Point mutations in a minibinder against a GCN5 family acetyltransferase

Target, a GCN5 family acetyltransferase from Gammaproteobacteria: MNIEIRQGTIDDVIIVDRQIPEFDARNNKAKIIQRLNGLESLILIAFDNHEPVAYKMGYQLSSVEFYSWLGGVIPRYRKIGIATQLRCTQESWVKALGYHKVSVKSMNRYPAMLQLLISSGYHISGYEDEGSTQNSKIKFEKSITK

Starting binder, 88 residues: GEREVLRRLKRRARRLAAGSEADAAYLFFFITMDPDDVVNATLAQLRNYLRLFQRLRRHAPPSVSPAAKATVDEVIAVLRRLVRAAEQ

Modelled complex:
């Protein structure tokens, strides 16, 4: 197994997204293009010998804040450090680009992601009530200056 | 064409990155791009890449070499030509 992380395309995102069974968002190419339209955006893809197996993408919220919008890892590639590599790479890129912070949202139904964010230096910055504690969004942010 | 220019600039970027941690961190964004993906990109993607490299150039730390900054300037020039061609 030889994992390489680099910039990729929306097509690469779709290839990975289709293989994530718990992903219930109806992400298609047109929806992603529309959401990213006119914004500074970054698309990271993890490749296993040229095959897209994970992605992490986001876009500018302001001149100083970058939002990590969506990401996922194909199930058989989980728990081998790919999510951490994608996060570290995203943070390095947005730091080089001069952003001051990264924000991300997660949910109580994904406790491993909550733990990873806290241990990685993200702080809780808000809560968006979606009618249940399991589906409500928990907002995190991390300062990445210098 | 522009694919070959990008391949040449990428080789230069890798050499600079090997000699300086500051240049490596700065050029990492470009080194991780595939020239084929760039030249085949949509107009929207090309405009995004141009904005990103312009931002990268604006935020170059003092420790980054003049050669690394010049490499990014040349990438910006390529992206401007690709955007202009795609607008036709």
């Amino acid at each position: 197994m030889n994992i390489e992380i680099r910039q990729g395309t929306i097509d690469d995102v779709i290839i990975v997204d289709r293989q994530i069974p718990e992903f219930d968002a109806r992400n298609n190419k047109a929806k992603i293009i529309q959401r990213l339209n006119g914004l500074e955006s970054l698309i990271l893809i993890a490749f296993d010998n040229h095959e897209p197996v994970a992605y992490k993408m986001g876009y500018q919220l302001s001149s100083v804040e970058f939002y990590s919008w969506l990401g996922g890892v194909i199930p058989r590639y989980r728990k081998i450090g790919i999510a951490t590599q994608l996060r570290c790479t995203q943070e390095s890129w947005v730091k080089a680009l001069g952003y001051h912070k990264v924000s991300v949202k997660s949910m109580n139904r994904y406790p491993a992601m909550l733990q990873l964010l806290i241990s990685s230096g993200y702080h809780i910055s808000g809560y968006e009530d979606e009618g249940s504690t399991q589906n409500s969004k928990i907002k995190f942010e991390k300062s990445i200056t210098k | 064409g522009e694919r070959e220019v990008l391949r040449r600039l990428k080789r230069r970027a890798r050499r600079l990155a090997a000699g300086s941690e500051a240049d490596a961190a700065y050029l990492f964004f470009f080194i991780t791009m595939d020239p084929d993906d760039v030249v085949n990109a949509t107009l929207a993607q090309l405009r995004n890449y141009l904005r990103l490299f312009q931002r990268l150039r604006r935020h170059a730390p003092p420790s980054v070499s003049p050669a690394a900054k010049a490499t990014v300037d040349e990438v910006i020039a390529v992206l401007r030509r690709l955007v202009r061609a795609a607008e036709q």

The site on the target has a hydrophobic center, formed by W93, A96 and L97 on a helix and L42 on a strand. Its borders are more polar, with R6 and Q7 on another strand, and E40 and S41 leading into L42. All structures and outcomes here are computed, and nothing said about binding comes from a measurement.

The binder meets this site mainly with helices 2 and 4. Helix 2 places F28, F29 and T32 in the area of target W93, Q7 and R6. On helix 4, N48 hydrogen bonds to target S41, L52 and L56 lie against target L97, and R55 forms a salt bridge with target E40. Each mutant is made from and compared with the baseline, meaning the best design so far.

H59F changes a helix 4 histidine that rests against target L97 and G98. The mutant ranks level with the starting design, which remains the baseline. Phenylalanine touches the same residues, suggesting that this contact has no particular need for the polar atoms of histidine.

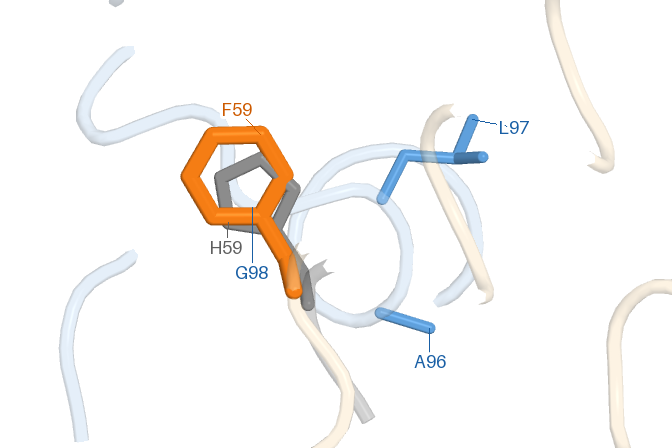
H59F beside target A96, L97 and G98, with the old side chain in gray, the new one in orange and target residues in blue. In every panel, a dashed line is a polar contact in that particular model; the description keeps to bonds found in a majority of the models.

F28D replaces a helix 2 phenylalanine that lies against target T89 and W93. It scores above the baseline and is carried forward. The aspartate gives up the T89 contact and hydrogen bonds to W93, while binder D37 picks up a contact with target T9. Tryptophan is largely hydrophobic, but its indole NH is a hydrogen bond donor, and supplying an acceptor may be worth more here than covering the ring.

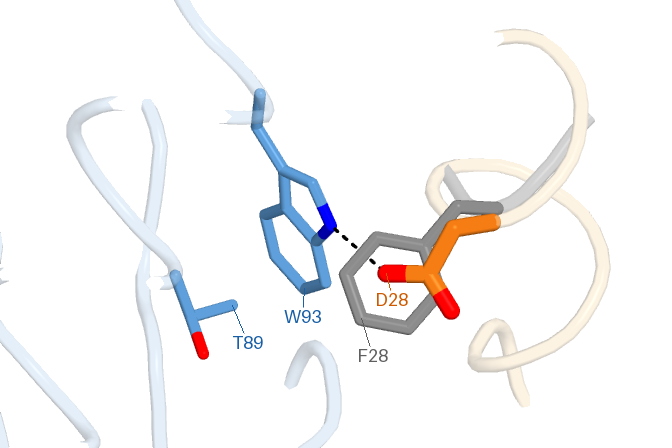
F28D with target T89 and W93.

Q45E puts a negative charge on helix 4, at a glutamine with no consistent target contact. The mutation is predicted to be neutral, so the baseline is still F28D. Glutamate also finds no lasting partner, which probably explains why the charge matters so little.

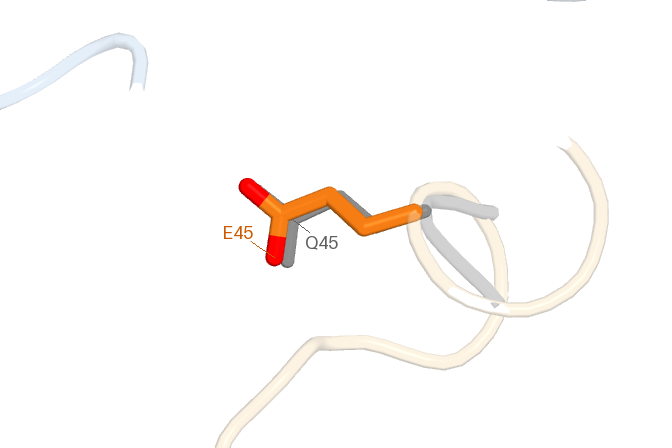
Q45E, with no target residue near enough to be drawn.

M33N shortens a binder loop residue that only grazes target Q7. The mutant ranks about the same as the baseline and is set aside. Asparagine hydrogen bonds to Q7, but binder F29 loses its backbone hydrogen bond to that residue, and binder D37 leaves target T9. The gain and the losses may cancel.

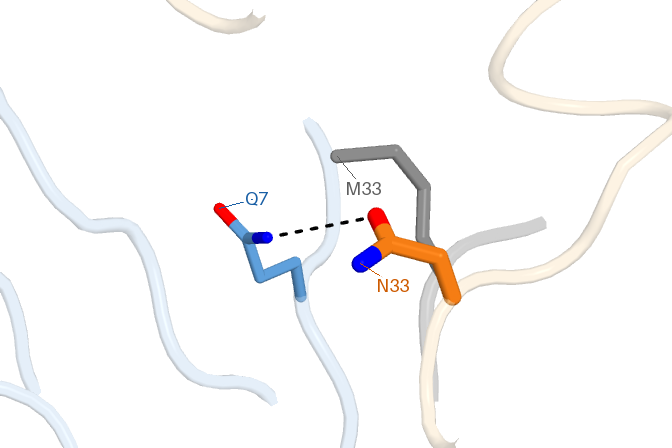
M33N with target Q7.

M33F puts an aromatic ring in place of the same methionine at the fringe of target Q7. It scores on a par with the baseline and is not kept. The ring hardly reaches Q7 either, and contacts disappear between binder D37 and target T9 and between binder L52 and target L42 and L97. The contacts do not explain why these losses carry no evident cost.

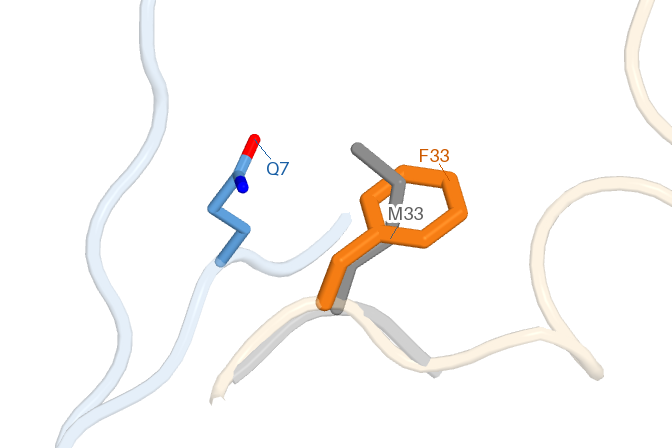
M33F with target Q7.

F29Y adds a hydroxyl to a helix 2 phenylalanine that, in the baseline, touches target Q7, L42, W93 and L97 and hydrogen bonds to Q7 through its backbone. The ranking is essentially unchanged, and F29 stays. Tyrosine makes a side-chain hydrogen bond to Q7 and keeps L42 and W93 but loses L97. Elsewhere, binder D28 settles against target W93 and binder Y49 against target Q7, while binder D37 loses target T9. The hydroxyl seems to rearrange the contacts without a net benefit.

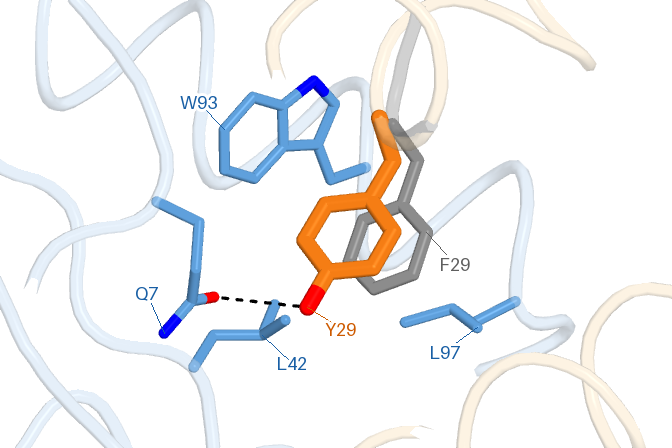
F29Y among target Q7, L42, W93 and L97.

H59F is now made in the F28D background, where the histidine still lies against target L97 and G98. Once more the prediction is neutral, and the histidine is retained. Phenylalanine reproduces the same contacts, so the change on helix 2 does not appear to alter what this position tolerates.

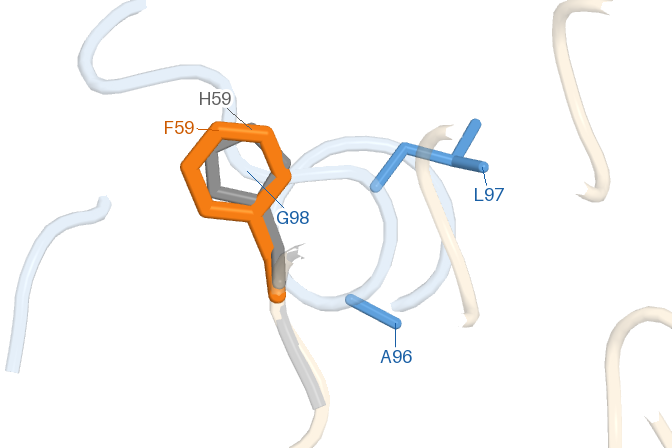
H59F with target A96, L97 and G98.

F29L substitutes a smaller, branched side chain for the ring that sits among target Q7, L42, W93 and L97. This mutant outperforms the baseline in silico, and F28D+F29L becomes the new baseline. Leucine still touches Q7 and W93, but no longer reaches L42 or L97 and lacks the backbone hydrogen bond to Q7. Binder D37 also loses target T9. These losses do not explain the gain. Since tyrosine ranks like phenylalanine, one possibility is that a compact aliphatic group fits between Q7 and W93 more easily than either ring.

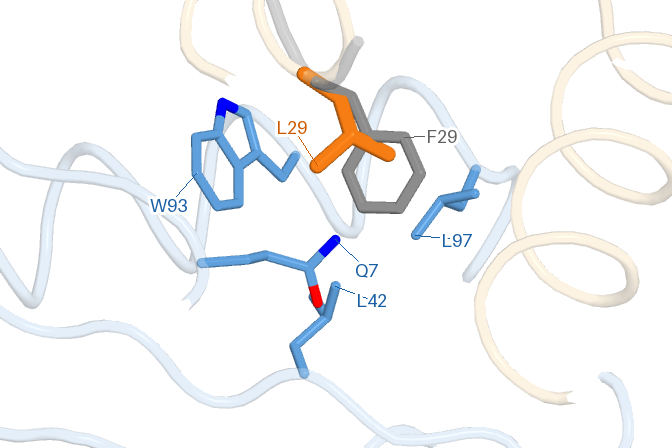
F29L among target Q7, L42, W93 and L97.

R51K keeps the positive charge of a helix 4 arginine that brushes the target loop at G38, L39 and E40. It ranks neither higher nor lower to any clear degree, leaving the baseline in place. Lysine hydrogen bonds to the G38 backbone and lies along E40, and binder M33 gains contact with target Q7. These interactions may count for little at the edge of the site, where water can compete for polar groups.

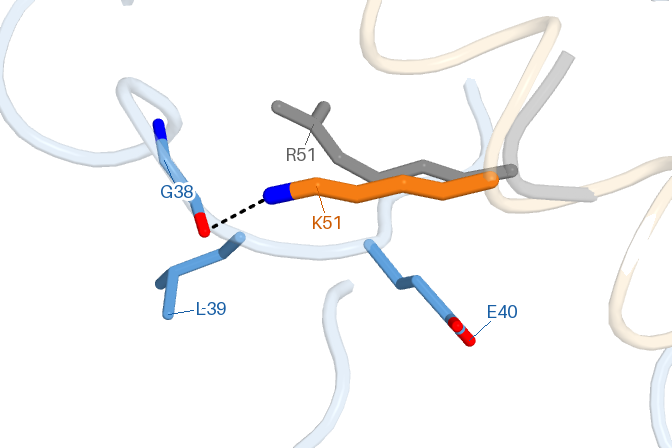
R51K beside target G38, L39 and E40.

R51H exchanges that arginine, with its light contact on the same target loop, for a shorter and mostly uncharged ring. The mutant scores about even with the baseline and is not adopted. Histidine rests against target E40, while binder L52 loses its contact there. Binder T32 gains a hydrogen bond to the target Q7 backbone, and binder M33 and D37 meet target Q7 and T9, respectively. With arginine, lysine and histidine ranking alike, a full positive charge seems unnecessary here.

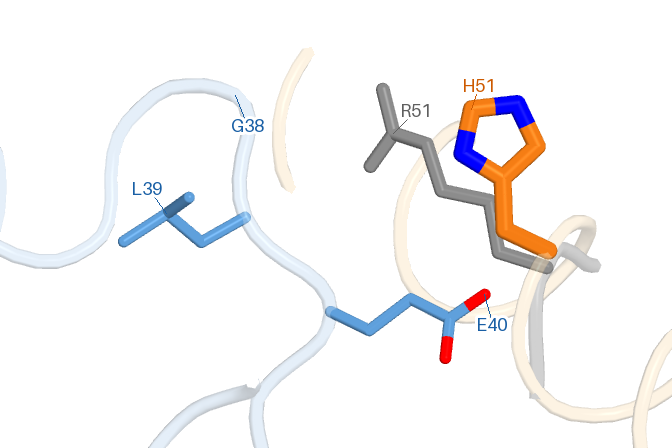
R51H beside target G38, L39 and E40.

L52I moves the branch point of a helix 4 leucine that nestles against target E40, L42 and L97. The predicted effect is neutral, and leucine stays. Isoleucine holds the same partners, as might be expected from its matching size and hydrophobicity. Binder T32 adds a hydrogen bond to the target Q7 backbone, binder M33 touches that glutamine, and binder D34 forms a salt bridge with target R6, all without a clear effect on the ranking.

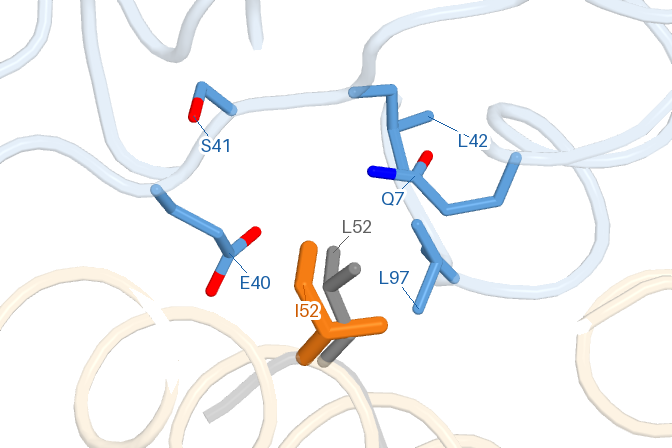
L52I with target Q7, E40, S41, L42 and L97.

D34W introduces a large aromatic residue at a binder loop aspartate in marginal contact with target R6. The mutant ranks alongside the baseline, which is unchanged. Tryptophan lies against R6. An arginine can pair with either a carboxylate or an aromatic face, and neither seems to offer an advantage from this loop.

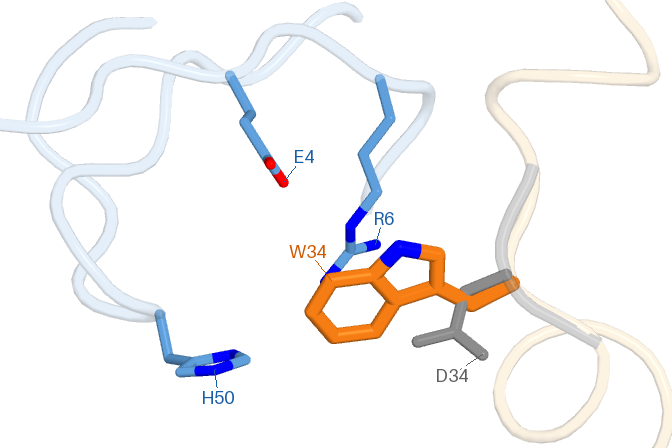
D34W near target E4, R6 and H50.

N48Y enlarges a helix 4 asparagine that sits against target S41 and hydrogen bonds to both its backbone and its side chain. It ranks far lower than the baseline and is discarded. Tyrosine still touches S41, keeps a bond to its backbone and reaches target Q7, but the bond to the serine hydroxyl is gone, and binder L52 loses target E40. The short amide of asparagine can both donate and accept hydrogen bonds, and it probably matches S41 in a way that a long, rigid ring cannot.

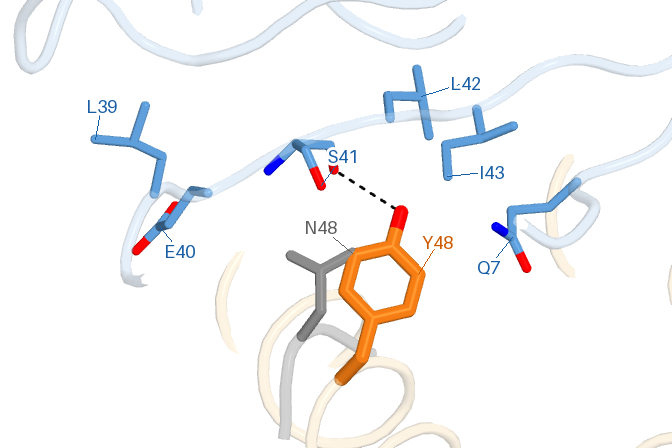
N48Y with target S41 and nearby Q7, L39, E40, L42 and I43.

Y49F removes the hydroxyl from a helix 4 tyrosine that leans on target Q7. No clear difference emerges in silico, and tyrosine is kept. Phenylalanine makes the same contact, which suggests that the ring is enough to provide it.

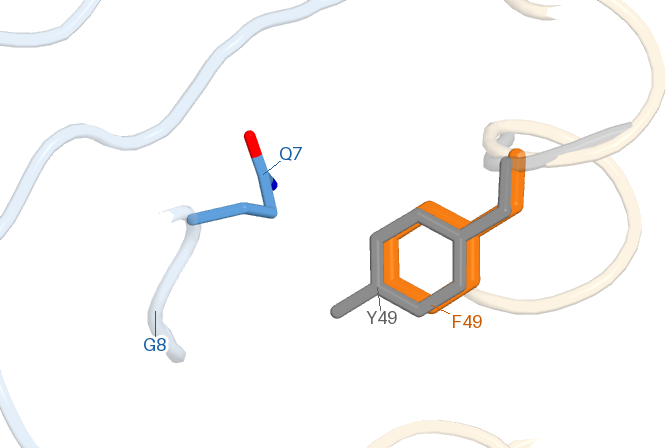
Y49F with target Q7 and G8.

D28L puts a hydrophobic side chain where the binder's aspartate hydrogen bonds to target W93. The mutation is predicted to be deleterious, so D28 remains. Leucine lies against W93, but its side chain cannot accept a hydrogen bond. The mutant falls behind despite new backbone hydrogen bonds from binder L29 and T32 to target Q7 and a salt bridge from binder D34 to target R6. Aspartate ranks above both phenylalanine and leucine, supporting the inference that a polar partner for W93 matters at this position.

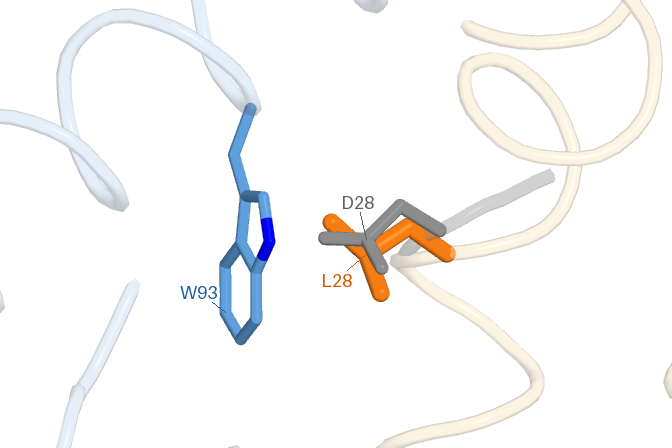
D28L with target W93.

L52W places an indole where the binder's leucine meets target E40, L42 and L97. The mutant scores below the baseline and is dropped. Tryptophan keeps those contacts, extends to target Q7 and S41, and hydrogen bonds to the S41 backbone, but binder N48 loses its bond to the S41 side chain. Given that isoleucine is tolerated, the likely problem is bulk that disturbs the neighboring asparagine. N48Y loses the same bond, although neither mutant separates that loss from the effect of added size.

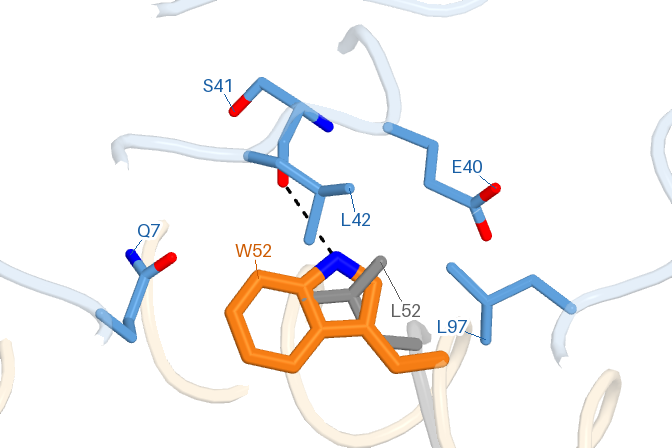
L52W with target Q7, E40, S41, L42 and L97.

H59M swaps the binder histidine next to target L97 and G98 for a flexible thioether side chain. It ranks about equal to the baseline and is not carried forward. Methionine touches the same residues as histidine and phenylalanine, so this contact appears not to require a ring.

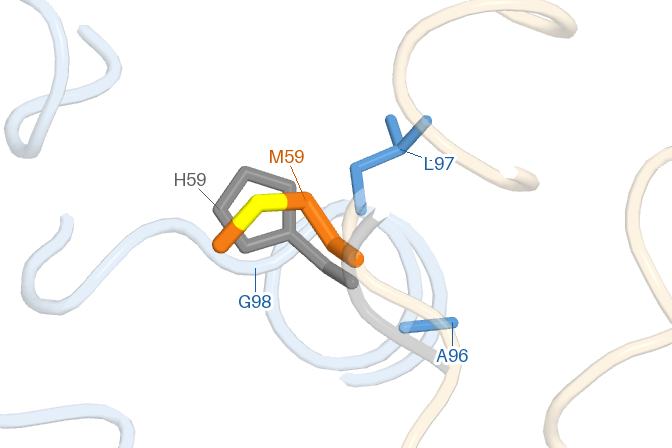
H59M with target A96, L97 and G98.

The best design overall is F28D+F29L, which ranks higher than the starting binder and has a confidently predicted interface.

Final binder: GEREVLRRLKRRARRLAAGSEADAAYLDLFITMDPDDVVNATLAQLRNYLRLFQRLRRHAPPSVSPAAKATVDEVIAVLRRLVRAAEQ

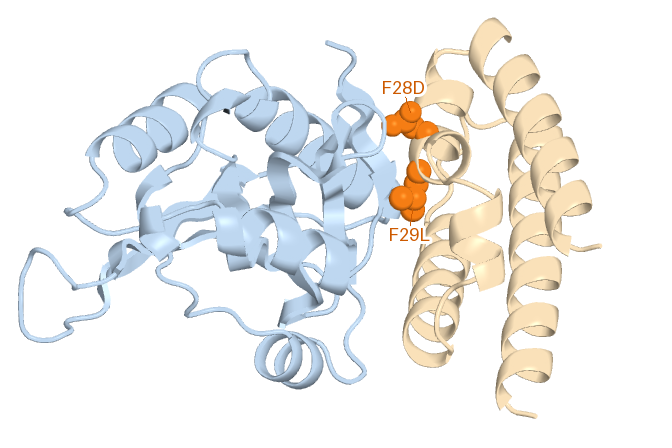
The whole final complex, with the target in pale blue, the binder in pale orange and the side chains changed by F28D+F29L as orange spheres.

On binder helix 2, the predictions favor a small hydrogen bond acceptor at position 28, where aspartate engages target W93, and a medium-sized aliphatic residue at 29, where leucine touches target Q7 and W93. On helix 4, they favor keeping asparagine at 48, bonded to both the backbone and the side chain of target S41, and leucine or isoleucine at 52 against target E40, L42 and L97.

Other parts of the modelled interface are never mutated, so their importance is inferred from contacts alone. Binder R55 forms a salt bridge with target E40, hydrogen bonds to the backbones of target S63 and L97, and lies against target L97 and Y99, a role well suited to a long cationic side chain. Binder L56 gives hydrophobic cover to target A96 and L97. Binder T32 touches target R6 and W93, binder D37 forms a salt bridge with target R6, and binder P61 meets target K146.

Binder positions 33, 34, 45, 49, 51 and 59 tolerate the substitutions tried but gain nothing clear from them. The predictions disfavor hydrophobic residues in place of D28, tryptophan at 52 and, most strongly, tyrosine at 48. Extra contacts alone are a poor guide at this site, where the predictions favor moderately sized hydrophobic side chains in the center, flanked by short polar ones that hydrogen bond to target W93 and S41.